The target was a bacterial threonine ammonia-lyase.

Target sequence: MELFISEIIHAKNRIRNHIIETPLVFSDSMYDQLSSNVYFKLENLQKTGSFKARGALSKISTLNNQDKSKGVITASSGNHAQAVSYAASIFGTSALVVVPENTVQAKISGIQKFGGEIVQYGVTYDEAEEYAVQLAKDTGRTFIHAFDDAVTMAGQGTIGLEAMLEKPNFDVILVPVGGGGF

Starting minibinder sequence: MEDFKKEIEGAPVVFDFPNLSKEKKEELYKKLEKLAKKEGIVETPIPLARLFLPKNEKEFKELLDIIDDFLKR

A model of the two together, with the target as the first chain:
Amino acid sequence: MELFISEIIHAKNRIRNHIIETPLVFSDSMYDQLSSNVYFKLENLQKTGSFKARGALSKISTLNNQDKSKGVITASSGNHAQAVSYAASIFGTSALVVVPENTVQAKISGIQKFGGEIVQYGVTYDEAEEYAVQLAKDTGRTFIHAFDDAVTMAGQGTIGLEAMLEKPNFDVILVPVGGGGF
Amino acid sequence: MEDFKKEIEGAPVVFDFPNLSKEKKEELYKKLEKLAKKEGIVETPIPLARLFLPKNEKEFKELLDIIDDFLKR
């Protein structure tokens, strides 16, 4: 998969009014360990509490009116689910979120807080995801992937653009695009 | 080094290497690019920087390992 800077710039233009430009904070402890200037981009302060809001907004902002009328669907009980629910609300579509049957109520409530409609299915994430994929086919809902989608990755990549605009002398920028959490 | 990786733990991180010459930076970029190509990590050159988009903690840590090893010299 190739991702061009132009795609990241376009994503920024689509999402800029719906995200927080988070702080870029110097790390004294990393400087002591690496003798290099290291900064963290504080995406824990982002809408929904994670950088996933950027990718979800980027993807959902590209849907045409016909696809938005059918809604979106994903399989996640974490940050991606909250991000998709938030982005769906922003862009005037519905989010169906499939979670395993044993998902704790706190996670369900967190998704519902952003407007996600919950479906509980399966014991494992894989079972929930298979069901969500099939339900997408049956309903015409657009399945929103947590990663492995160039438009979603372009949204996460806007972190890099923000850093560059704040301090243009950076050498390397690492932006995770998948769920690092297990 | 373990504390370093734990603090980063998949958060977006930005590096500036003021003590590396242009030649050393290019050497580092080639190592990072080689790993990215080998594992399918998305890399997007942006003006004045190299942006890497690792998909998981394993890829993220592998990029950090290259940077850490390179800086120890």

Every structure and effect described here was predicted by computer, and none was measured.

The first variant was L32A+F52S. The binder's L32, in helix 2, rested on target V172, while F52, in strand 3, covered target V172 and L174 and made backbone hydrogen bonds with I173 and V175. Against the starting design, the pair was predicted to make a far poorer binder. No reliable bound arrangement emerged, possibly because the small side chains left a hollow over this hydrophobic strand.

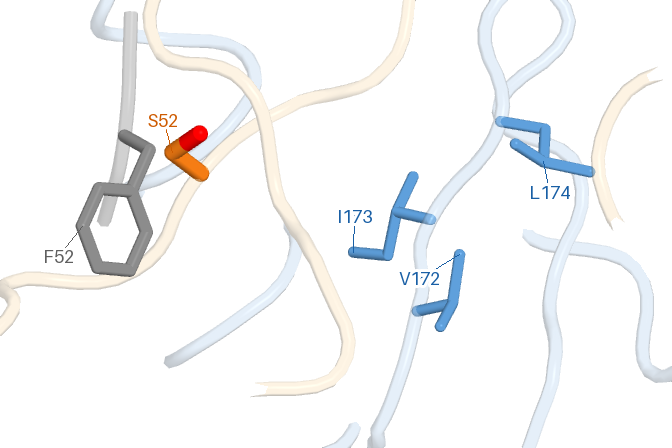
F52S beside target V172, I173 and L174, with the old side chain gray, the new one orange and target residues blue. The close-ups each come from a single predicted structure, whose polar contacts are dashed; only those that persist from model to model count as bonds in the text.

K55R+D68M changed a binder loop lysine that grazed target V177 to G179 and a helix 3 aspartate that grazed target L34. With these swaps, the binder was expected to bind less tightly. R55 formed a salt bridge with target D148 and M68 settled on L34, but the binder's F4, V13 and T44 lost hydrophobic contacts, which may have outweighed the gains.

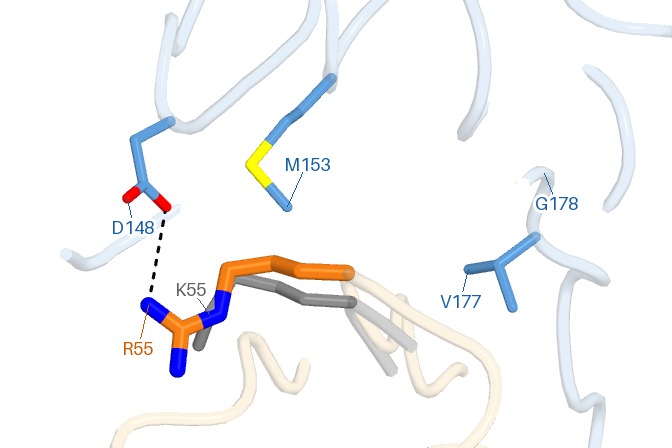
K55R with target D148, M153, V177 and G178.

Y29K replaced a helix 2 tyrosine that hydrogen-bonded to target D171 and lay against D171 and V172. Introducing it was predicted to raise binding, and this became the best design so far. K29 gave up V172 but formed a salt bridge with D171, so a flexible, positive lysine probably suited that carboxylate better. Farther away, the binder's E43 gained backbone bonds with target M1 and L3.

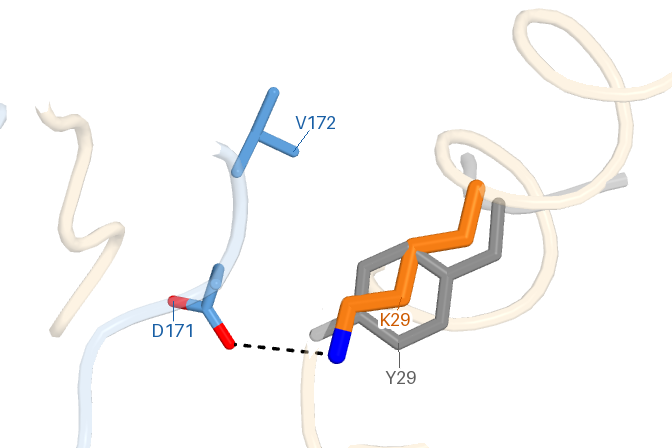
Y29K beside target D171 and V172.

Next came M1F+F15Y+D16A+K25A. The binder's M1 had no lasting contact. In strand 1, F15 lay on target V38, V172 and L174, and D16 bonded to target N37 and K167, while K25 in helix 2 paired with target D171. Against the best design so far, the variant was predicted to be a much poorer binder. It could not be placed reliably on the target. Removing salt bridges and bringing a hydroxyl into a nonpolar patch were both plausible causes.

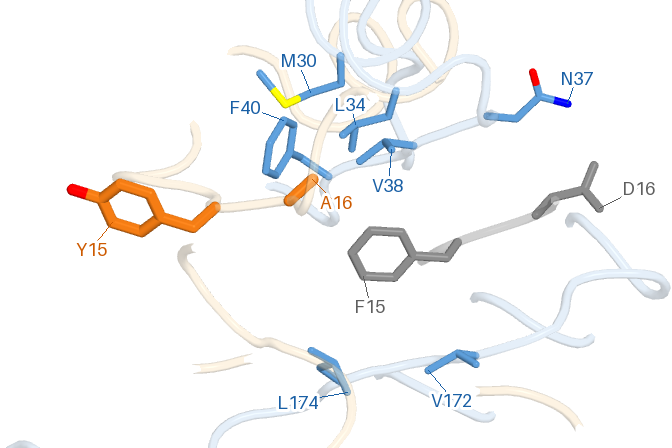
F15Y and D16A laid onto the earlier design's pose, near target N37, V38, V172 and L174.

V14L+D16E+L51V+K55R altered two binder strands and a loop. V14 touched target L24, Y39, F170 and I173, and D16 paired with target K167 but sat near the like-charged D171. L51 touched target I173 and V175, and K55 bonded to the backbone of target G179. With these swaps, the binder was expected to bind more tightly, and all were kept. L14 also reached target F40 and K41, and E16 held K167 without crowding D171. V51 retained only I173, while R55 met target F147 and G178. Fuller packing and less repulsion may have helped, though no swap was tested alone.

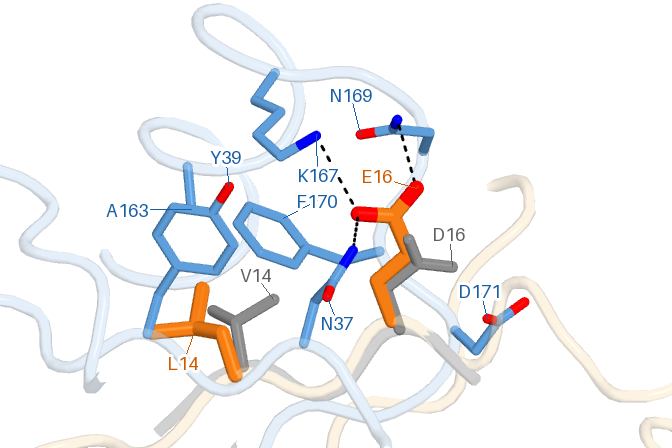
V14L and D16E with target N37, Y39, K167, F170 and D171.

In L14F+V51A+F52H+F60D, the binder's L14 had occupied the pocket around target Y39 and F170, V51 and F52 had covered target V172 to L174, and F60 in helix 3 had touched target L174, P176 and F182. Introducing the set was predicted to lower binding sharply. No dependable complex formed, perhaps because polar side chains now faced a greasy surface or because the ring at position 14 was too bulky.

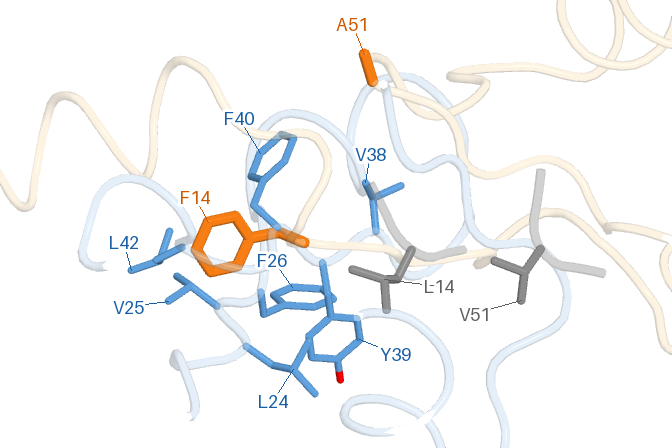
L14F and V51A laid onto the earlier design's pose, with target L24, V38, Y39 and F40.

L14M+K25H+K29L+F60L changed the same hydrophobic L14 and F60, along with both binder lysines that paired with target D171. Compared with the best design so far, the result was modelled as a far poorer binder. M14 stayed in its pocket, but H25 offered D171 a hydrogen bond in place of a salt bridge, L29 hardly reached the target, and L60 kept only target L174. Lost charge pairing and thinner packing probably both contributed.

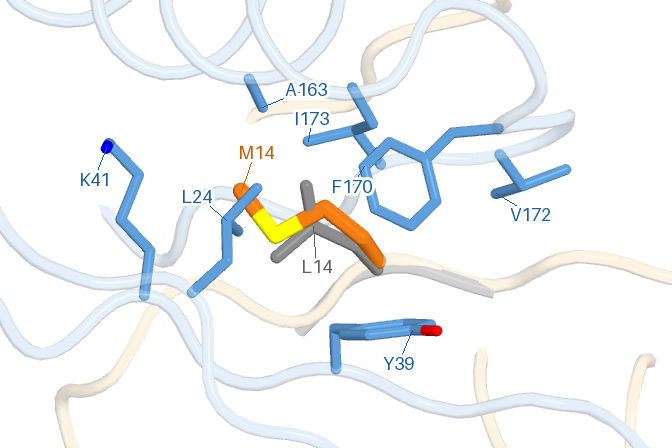
L14M among target L24, Y39, K41, A163, F170 and I173.

G10D+A11Y+L53P+F60Y mostly involved binder loops. G10 and A11 skimmed the surface near target P176, L53 lay on target M153, V175 and V177, and F60 covered target L174, P176 and F182. With these swaps, the binder was expected to bind much less tightly. Its position became uncertain, leaving no contacts to interpret, though proline may have distorted the backbone just after strand 3.

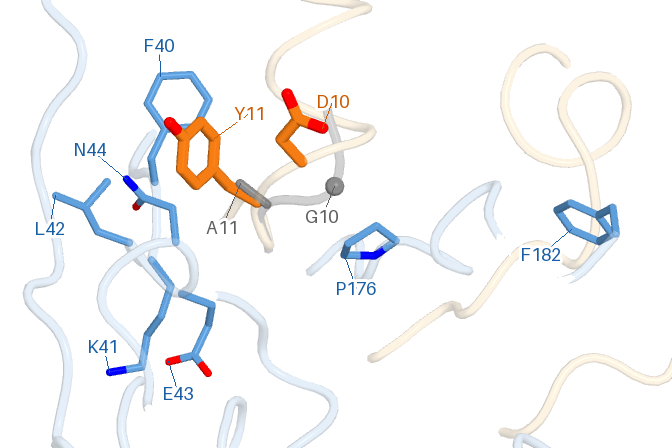
A11Y and G10D near target F40, K41, P176 and F182.

K29R+V51R+E57R+F60R put arginine where the binder's K29 had paired with target D171, V51 had touched target I173, and E57 and F60 had shared target F182. Introducing them was computed to reduce binding greatly. R51 reached target M164, but R29 lost D171, R57 only brushed V177, and R60 traded its packing for a hydrogen bond to the V175 backbone. Positive charge alone was apparently not enough to hold the salt bridge at position 29.

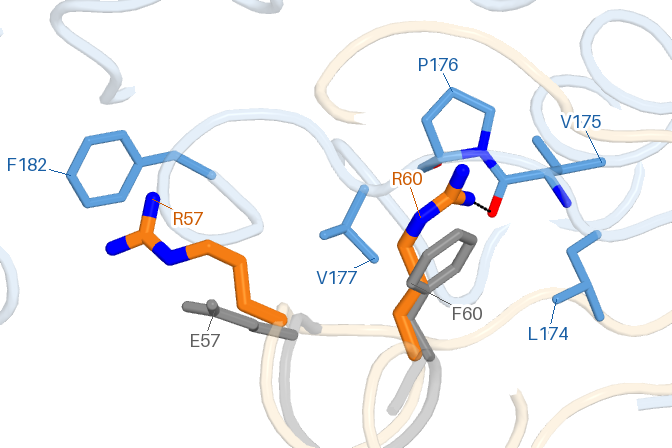
F60R and E57R with target L174, V175, P176, V177 and F182.

E43Y+L48P changed two loosely engaged binder residues, E43 in strand 2 near target L3 and L48 in a loop near target M164. Against the best design so far, the pair was predicted to make a better binder, and it was carried forward. Y43 lay against target M1 and E2 and made backbone bonds with M1 and L3, while P48 rested on M164. Removing a negative charge near target E2 may have helped, as may stiffening the loop.

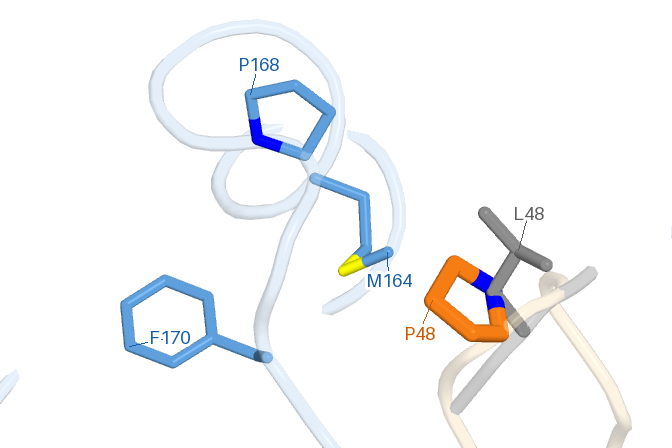
L48P beside target M164, P168 and F170.

A11I+L53F enlarged the binder's A11, which just reached target F40, L174 and P176, and L53, which touched target M153, Q156 and V177. With both swaps, the binder was expected to bind about as tightly as before, and the variant was set aside. I11 settled on F40 and F53 added target G157 and V175. Losses elsewhere, including a salt bridge from binder R55 to target D148, may have cancelled those gains.

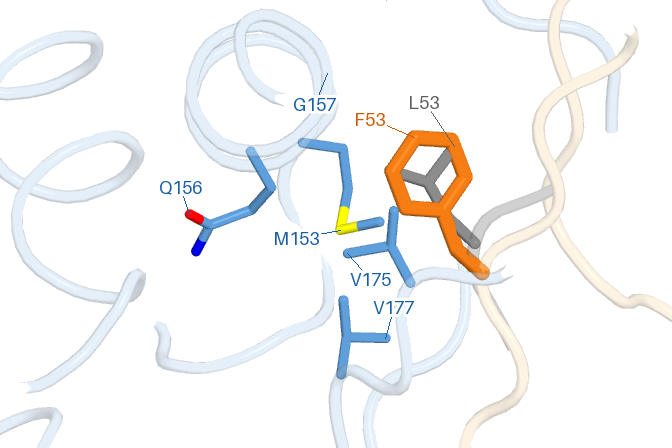
L53F with target M153, Q156, G157, V175 and V177.

F15W+L32R+P54I+F60E followed. The binder's F15 and L32 shared target V172, P54 in a loop lay on target V175 and P176, and F60 covered target L174, P176 and F182. Introducing these swaps was predicted to weaken binding severely. W15 lost target L34, R32 still touched V172, and I54 gained backbone bonds, but E60 made no lasting contact. Placing charges at two hydrophobic positions was a likely cost.

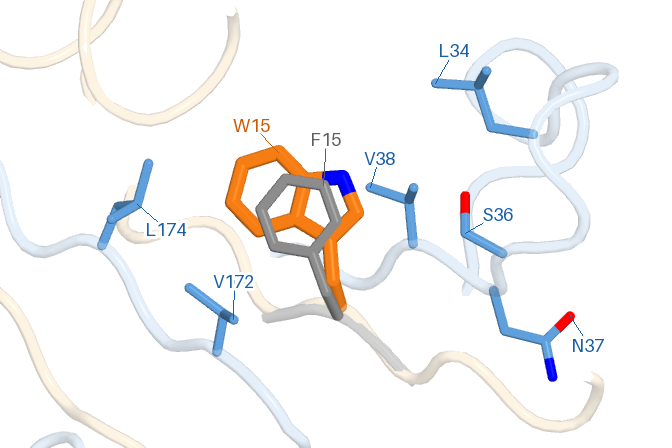
F15W among target L34, V38, V172 and L174.

In T44A+L53F+N56S+L64F, the binder's T44 in strand 2 had hydrogen-bonded to the backbone of target L3 and touched target I8. L53 had lain on target M153, Q156 and V177, N56 had brushed target G178 and F182, and L64 in helix 3 had touched target L174. Relative to the best design so far, the variant was predicted to be a better binder, and it took over. A44 kept L3, S56 had no stable contact, F53 added target L3, G157 and V175, and F64 moved onto target M30 and L34. Since L53F had brought no gain alongside A11I, the benefit may have come from F64, or from the smaller A44 making room for the ring at 53.

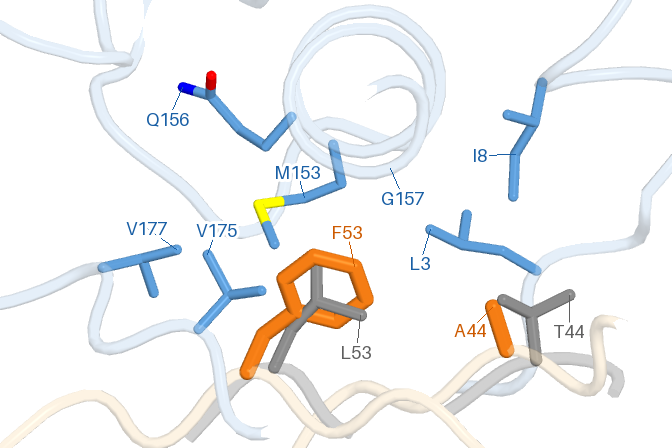
L53F and T44A with target L3, I8, M153, G157 and V175.

E16A+A49V+F53Y+L71F changed the binder's E16, which bonded to target N37, K167 and N169, and A49 in strand 3, which touched target M164 and D171. F53 sat in the pocket by target M153, and L71 in helix 3 lay on target L34. With these swaps, the binder was expected to bind far less tightly. A16 lost the side-chain bonds, V49 reached target F170 and I173, and F71 nearly let go of L34. Y53 kept the same neighbors. The missing salt bridge or a poorly accommodated hydroxyl could have been responsible.

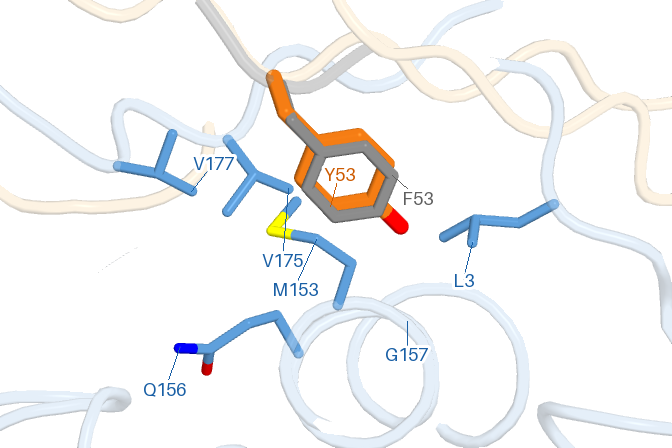
F53Y among target L3, M153, Q156, G157, V175 and V177.

I8V+F17T shrank the binder's I8, in helix 1 against target L42, and F17, in a loop against target S36, D171 and V172. Introducing the pair was predicted to leave binding roughly intact, and it was not adopted. V8 shifted to target F40, and T17 gained a side-chain hydrogen bond to D171 that perhaps made up for the lost ring.

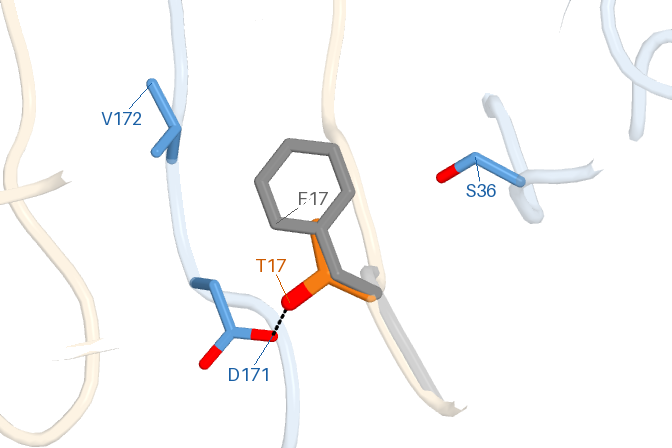
F17T beside target S36, D171 and V172.

I8K+Y43F changed the binder's I8, on target L42, and Y43, which touched target M1 and hydrogen-bonded to E2. Against the best design so far, the binder was predicted to be essentially unchanged, so neither swap was kept. K8 only skimmed target G178 and G179, while F43 lost the hydrogen bond to E2 but preserved the backbone pairing. The tyrosine hydroxyl therefore seemed dispensable.

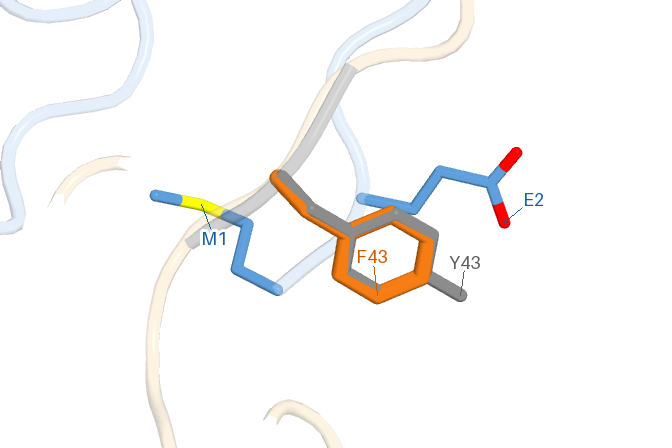
Y43F beside target M1 and E2.

The best design overall carried V14L+D16E+Y29K+E43Y+T44A+L48P+L51V+L53F+K55R+N56S+L64F and was predicted to bind far better than the start, in a confidently modelled complex.

Final sequence: MEDFKKEIEGAPVLFEFPNLSKEKKEELKKKLEKLAKKEGIVYAPIPPARVFFPRSEKEFKELFDIIDDFLKR

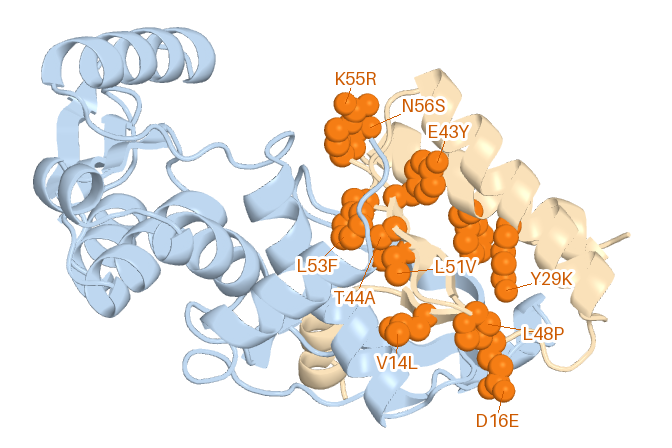
The whole final complex, with the target pale blue, the binder pale orange and side chains that differ from the start as orange spheres.

Taken together, the predictions favored a binder that paired its backbone with the target's. Binder positions 12 to 16 ran along target N37 to K41 and D171 to L174, positions 50 to 54 followed target D171 to V177, and position 43 held the target's N-terminus. Hydrophobic side chains covered this framework: leucine at 14, phenylalanine at 15, 52 and 60 around target L174, and leucine at 32 on target V172. The favored combinations also had an aromatic ring at 43, alanine at 44, proline at 48, and phenylalanine at 53 and 64. At the polar edge, they placed lysines at 25 and 29 against target D171 and glutamate at 16 against target K167.

Binder positions 8 and 17 appeared tolerant. The predictions disfavored variants that removed those salt bridges, put small or polar residues at 32 or 52, placed a charge at 60, or added hydroxyls to the rings at 15, 53 or 60. Only Y29K was tested alone, so the other preferences were inferred from swaps made in groups.